Client: An aspartate, paired with arginines from my nanobody, stands out on a helix of the target, a helix-turn-helix protein from Actinomycetota.

Target: MLTPERWSEFADLLDQTRKTRHLSIRATARLAGVPATTVQGWLDGTHNPSPTSRPQFLRLVSELGLDQKLPPGC

Starting nanobody: EVQLVESGGGLVQPGRSLTLSCAASGSKSSYALMGWYRQAPGKQRELVAAIWGDITIYADSVKGRFTISRDNAKNSIYLQMNSLRPEDTALYYCARRSSSKRGFRYWGQGTQVTVSS

Backbone model:
Amino acid sequence: MLTPERWSEFADLLDQTRKTRHLSIRATARLAGVPATTVQGWLDGTHNPSPTSRPQFLRLVSELGLDQKLPPGC
Amino acid sequence: EVQLVESGGGLVQPGRSLTLSCAASGSKSSYALMGWYRQAPGKQRELVAAIWGDITIYADSVKGRFTISRDNAKNSIYLQMNSLRPEDTALYYCARRSSSKRGFRYWGQGTQVTVSS
């Protein structure tokens, strides 16, 4: 159910959420357990999580309190 | 072209409530990411609350006190602000994310909220 436009909006929501927690990109990357460049690609909406990094992405979503809000098929 | 008009600001005593409104024109998408931001003098603008469809997020400092909502028929969002504190004093802006330009937001002119004894 995520078009490229809706993915980009969810990515922006994630980016705004990490900022409300005062998390830098590097701190967000540590929280997710991935390189900072991977988090940057997710948060600016240019890269979907790969199958390999999907568990870390979903963990980040949960740590930011958005897991119950995930659109279906994420 | 999107225009955003905020209203509902004012001077109130601590502990009181206000409701801010933001009417959007030019776009009718119920999936647009919209939000409320605030900027106090000498401070950086910060997100207060955002809404995307039925998903809402809040800054930690306002959780439990503020509620964002959307009325799609009126193409409007609202911010119910309860238990106001002096530190909530700020210029409050409505914002809407552009659907066609990554990272770009449309901003309103702002409405002032002042919480003071």

Consultant: All the structures and binding effects we discuss are computed predictions, not measurements. Numbering runs sequentially along each chain, with no antibody scheme.

Client: Which binds more tightly, the starting design or its W52P variant in CDR2?

Consultant: The starting design, by a wide predicted margin. Its Trp52 lies against the target's Arg6, Glu9, Phe10 and Pro71 and hydrogen-bonds to Glu9. With proline, no reliable binding arrangement emerges. Losing the broad ring probably matters, and proline may also distort the backbone.

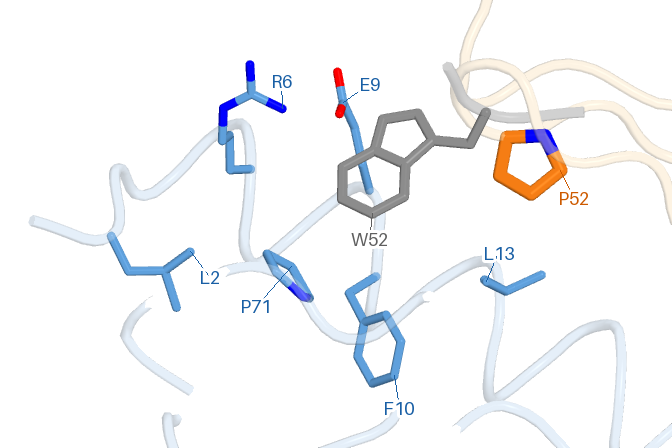
W52P, with the old side chain gray, the new one orange, and target residues including Arg6, Glu9, Phe10 and Pro71 blue. Each close-up shows one of several predicted models, with close polar atoms joined by dashes; the text goes by what most predictions agree on, which may be fewer bonds.

Client: Is Y31F, in CDR1, harmful or helpful to the complex?

Consultant: Roughly neutral, as modelled, so it is not kept. Either ring rests on the target's Arg6, suggesting that the tyrosine hydroxyl adds little.

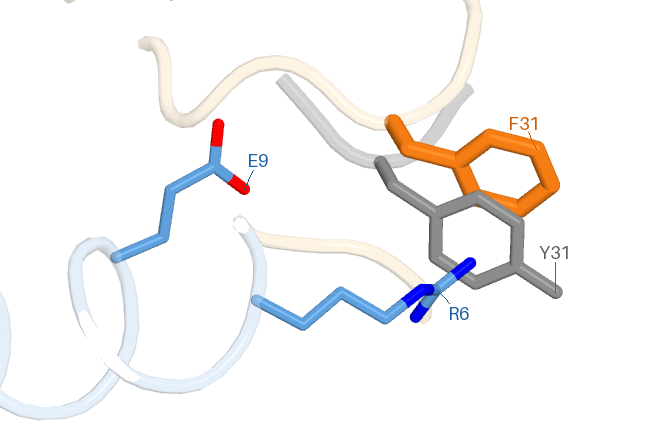
Y31F beside target Arg6 and Glu9.

Client: Does W52F+S98N help or hurt?

Consultant: It is predicted to hurt. Phenylalanine is smaller than tryptophan and cannot donate the hydrogen bond to target Glu9, while Ser98 in CDR3 has no stable contact to lose. That points toward position 52, but the variant cannot be placed confidently and neither mutation is isolated.

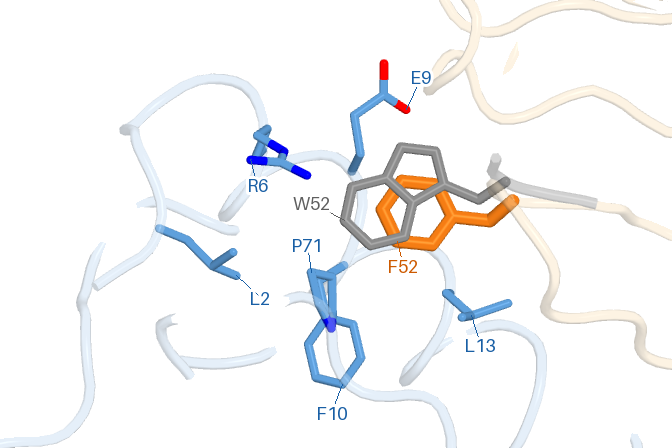
W52F among target Arg6, Glu9, Phe10 and Pro71.

Client: Does Y31W+R97Y retain, exceed or fall short of the starting design's binding?

Consultant: It is expected to retain it, so the start stands. Trp31 reaches beyond the target's Arg6 to Pro71 and Pro72. In CDR3, Tyr97 lies along target Ser8, Glu9 and Asp12, but the salt bridges from binder Arg97 and Arg105 to Asp12 disappear. Gains and losses may cancel.

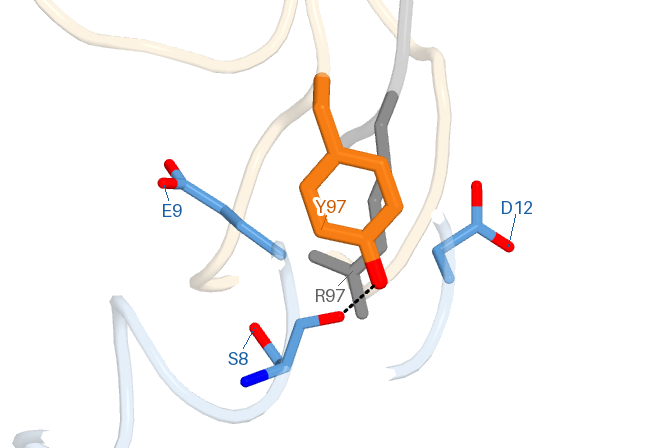
R97Y beside target Ser8, Glu9 and Asp12.

Client: Compare D54I+S99N with the start: which holds the target more tightly?

Consultant: The start, by prediction. Its Asp54 only grazes target Lys69, as its Ser99 does target Glu5. The variant has no dependable placement, and such faint contacts do not explain the loss.

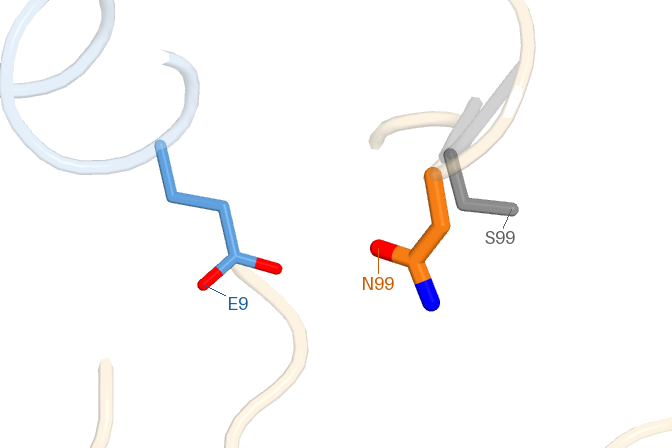
S99N near target Glu9.

Client: Is R97S helpful or harmful?

Consultant: Helpful in the predictions, and it becomes the current lead. Arg97 hydrogen-bonds to target Ser8 and forms a salt bridge with Asp12, whereas serine only brushes Glu9 and Asp12. Binder Arg105 also loses its bridge, but Trp52 gains target Leu13, Asp54 settles against target Lys69, and the Lys101 backbone bonds to target Ser8. A small side chain may let the surrounding loops seat better.

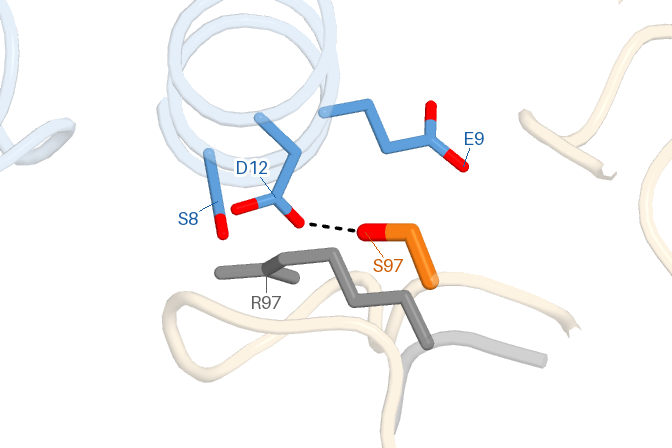
R97S beside target Ser8, Glu9 and Asp12.

Client: Does adding G103S help or hurt?

Consultant: It hurts predicted binding badly. Gly103 in CDR3 hydrogen-bonds through its backbone to the target's Asp12, and the serine variant finds no convincing fit. The loop may need a bend or a close approach that only glycine allows.

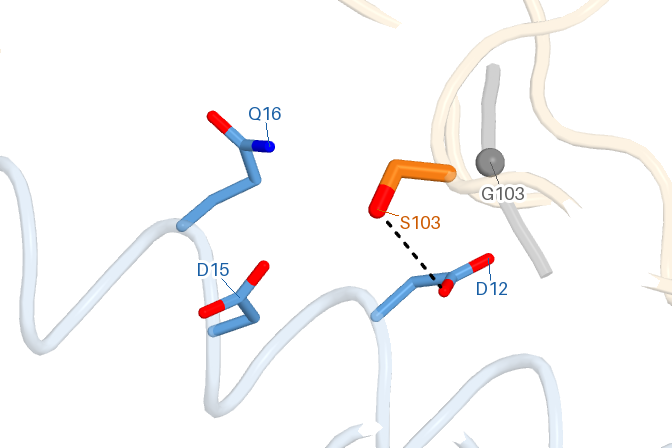
G103S near target Asp12, Asp15 and Gln16.

Client: Does Y31G+G53D match, exceed or fall short of the current lead?

Consultant: It exceeds it in computed binding, and both mutations carry forward. Tyr31 by now hardly reaches the target's Arg6, whereas Gly31 hydrogen-bonds to it through the backbone. Position 53 in CDR2 goes from no lasting contact to a salt bridge with the same arginine. Polar partners plausibly suit that positive charge, though neither mutation can take the credit alone.

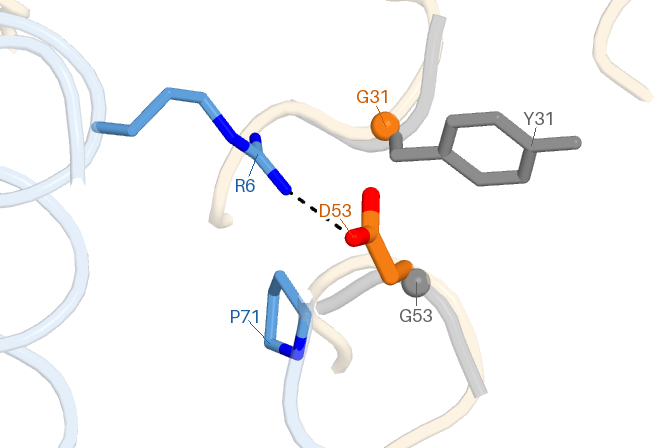
Y31G+G53D with target Arg6 and Pro71.

Client: Which binds more tightly, the R102K variant or the current lead?

Consultant: Neither; they look equivalent as modelled, so Arg102 stays. Both side chains pair with the target's Asp12 and bond to its Leu43 backbone. Lysine trades contact with target Asp44 for a salt bridge to Asp15. Either positive residue seems to serve here in CDR3.

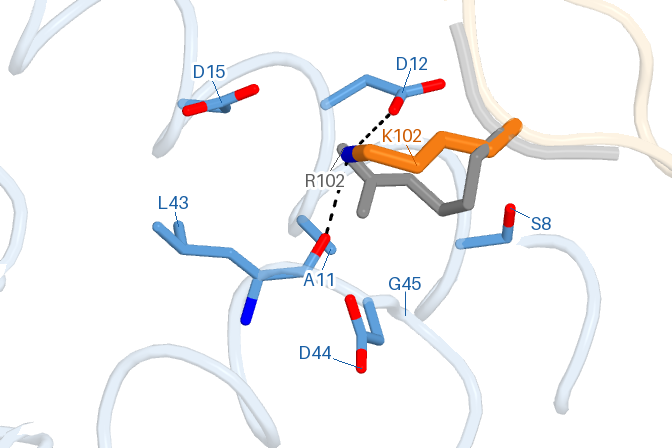
R102K among target Asp12, Asp15, Leu43 and Asp44.

Client: Is I55V+F104R harmful or helpful?

Consultant: It is predicted to be about neutral and is not adopted. In CDR2, the shorter Val55 keeps target Lys69 but loses Leu70. In CDR3, Phe104 leans on target Gln16, while arginine finds no steady partner. Binder Arg105 regains its bridge to target Asp12 as Gly103 loses its bond there, perhaps an even exchange.

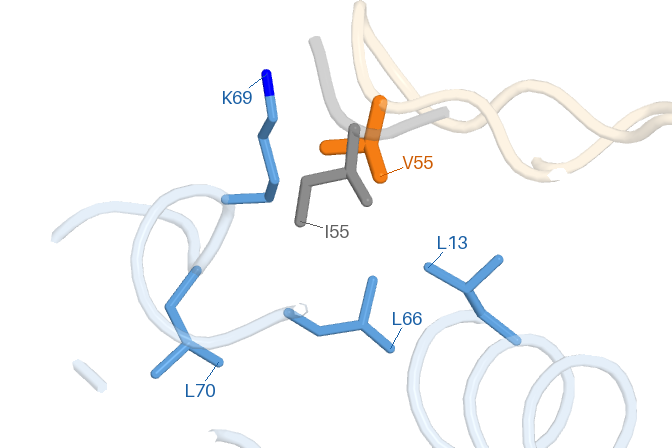
I55V beside target Leu13, Leu66, Lys69 and Leu70.

Client: Does A32H+I55V help or hurt?

Consultant: It hurts, the predictions say. Ala32 in CDR1 scarcely meets the target, while His32 hydrogen-bonds to its Glu9. The binder's Ser97 and Leu33 backbone also gain bonds to Glu9, and Trp52 loses its own. Val55 swaps target Leu70 for Leu13. These contacts offer no clear reason for the decline.

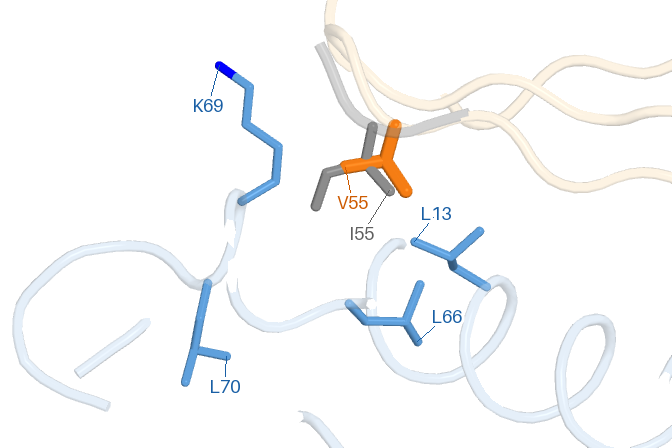
I55V with target Leu13, Leu66, Lys69 and Leu70.

Client: Does A32H+F104R retain, surpass or fall below the current lead's binding?

Consultant: It is predicted to surpass it and becomes the current lead. His32 and the Leu33 backbone again bond to target Glu9, and Arg104 again lacks a steady contact. Binder Leu47 picks up target Gln16, and Ile55 gains target Leu13, although the Gly31 and Trp52 hydrogen bonds go. Each mutation fares less well paired with I55V, so keeping isoleucine may matter, but none of the three is tested alone.

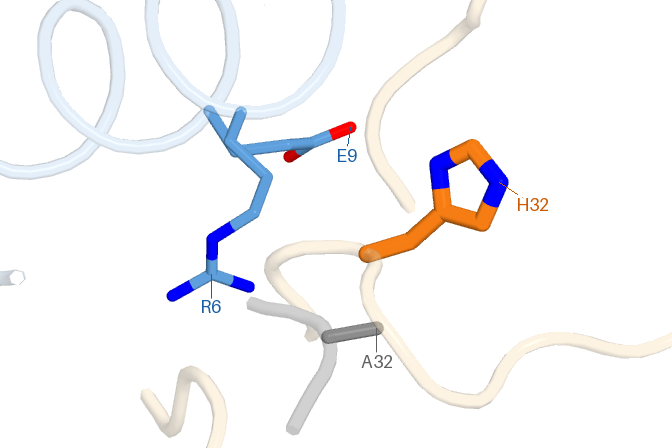
A32H beside target Arg6 and Glu9.

Client: Between L33I+R102E and the current lead, which binds more tightly?

Consultant: The current lead, as computed. Ile33 in CDR1 keeps leucine's contacts with target Glu9, Asp12 and Leu13, adding some packing on Glu9. Binder Arg102 now rests on target Thr46, and glutamate loses that contact. A negative charge may be unwelcome near this acidic surface, though isoleucine's branching could also cost something.

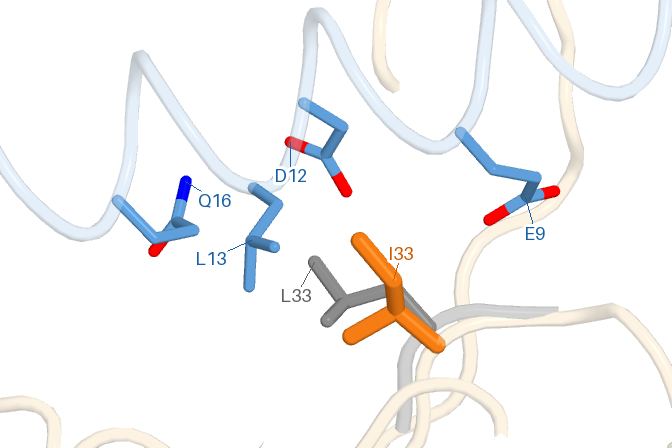
L33I among target Glu9, Asp12, Leu13 and Gln16.

Client: Is I55Y+R102Y good or bad for the complex?

Consultant: Neither; expected binding is about the same, and the current lead stays. Tyr55 keeps target Leu13 and Lys69, adds Phe10 and Leu66, and bonds to the backbone of Lys69 and Leu70. Tyr102 sits on target Thr46 just as arginine does. More contact does not necessarily make a better design.

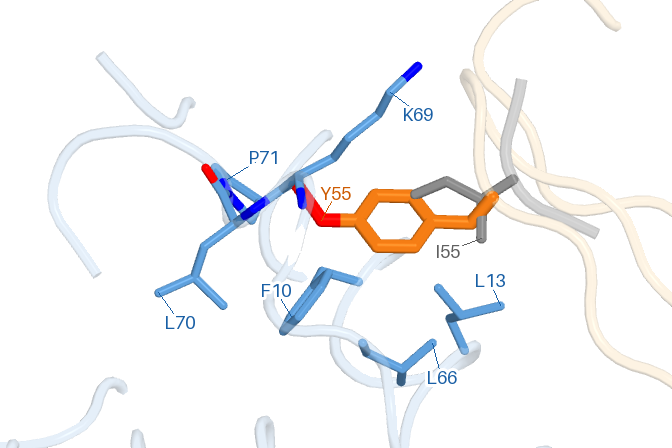
I55Y among target Phe10, Leu13, Leu66, Lys69 and Leu70.

Client: Does L33I+R105G help or hurt?

Consultant: It hurts severely in the predictions. Ile33 again preserves leucine's contacts, but Gly105 in CDR3 gives up the current lead's salt bridge to target Asp12, and binder Arg102 leaves target Thr46. The lost charge pair and a looser loop are plausible causes, although L33I may contribute.

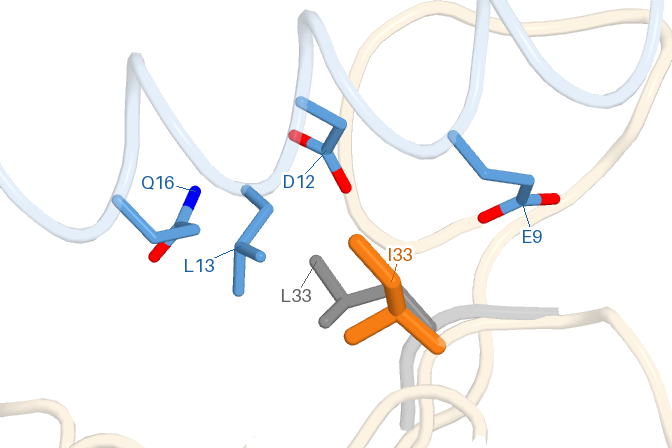
L33I with target Glu9, Asp12, Leu13 and Gln16.

Client: Does S97N keep, exceed or fall short of the current lead's binding?

Consultant: It is predicted to fall short. Ser97 hydrogen-bonds to the target's Glu9, while asparagine presses against Glu9 and Asp12 and bonds to Asp12 instead. Binder Leu47 also loses target Gln16. As with arginine, the extra bulk may disturb how the nanobody sits.

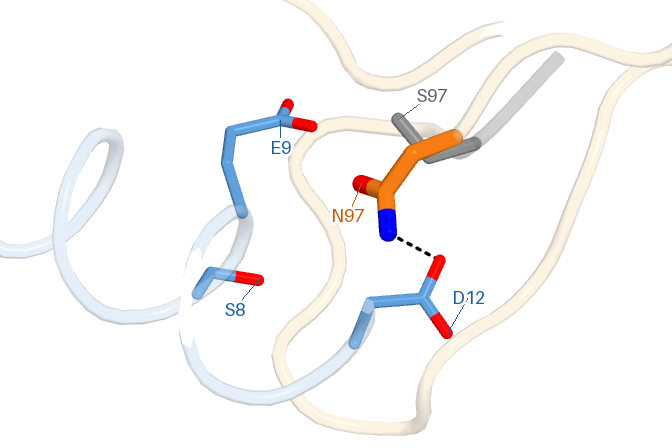
S97N beside target Ser8, Glu9 and Asp12.

Client: Which design comes out best overall?

Consultant: The one carrying Y31G+A32H+G53D+R97S+F104R. Its predicted binding is far better than the starting design's, and its interface is modelled with confidence.

Final nanobody: EVQLVESGGGLVQPGRSLTLSCAASGSKSSGHLMGWYRQAPGKQRELVAAIWDDITIYADSVKGRFTISRDNAKNSIYLQMNSLRPEDTALYYCARSSSSKRGRRYWGQGTQVTVSS

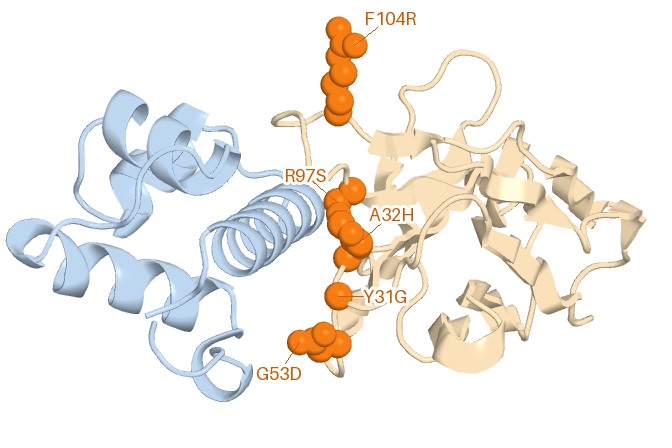
The whole final complex, with the target pale blue, the binder pale orange and the side chains that differ from the start as orange spheres.

Client: So what does this target want from a binder?

Consultant: The predictions favor hydrophobic packing bordered by partners for the target's charges. Binder Trp52 covers target Arg6, Glu9, Phe10 and Pro71. The aliphatic Leu33, Leu47, Ile55 and Ile57 together cover target Leu13, Gln16, Thr17, Thr20 and Lys69, and framework Tyr37 hydrogen-bonds to target Gln16.

Among the charges, target Arg6 pairs with binder Asp53, which arrives together with Gly31. Target Glu9 takes hydrogen bonds from the binder's His32, Ser97 and Leu33 backbone, and target Asp12 pairs with binder Arg105.

On the nanobody, the predictions favor keeping tryptophan at 52, a small serine at 97 and glycine at 103. They argue against proline at 52, arginine or asparagine at 97, and serine at 103. Less certainly, since these come from paired mutations, they also discourage isoleucine at 33, an acid at 102 and removing Arg105.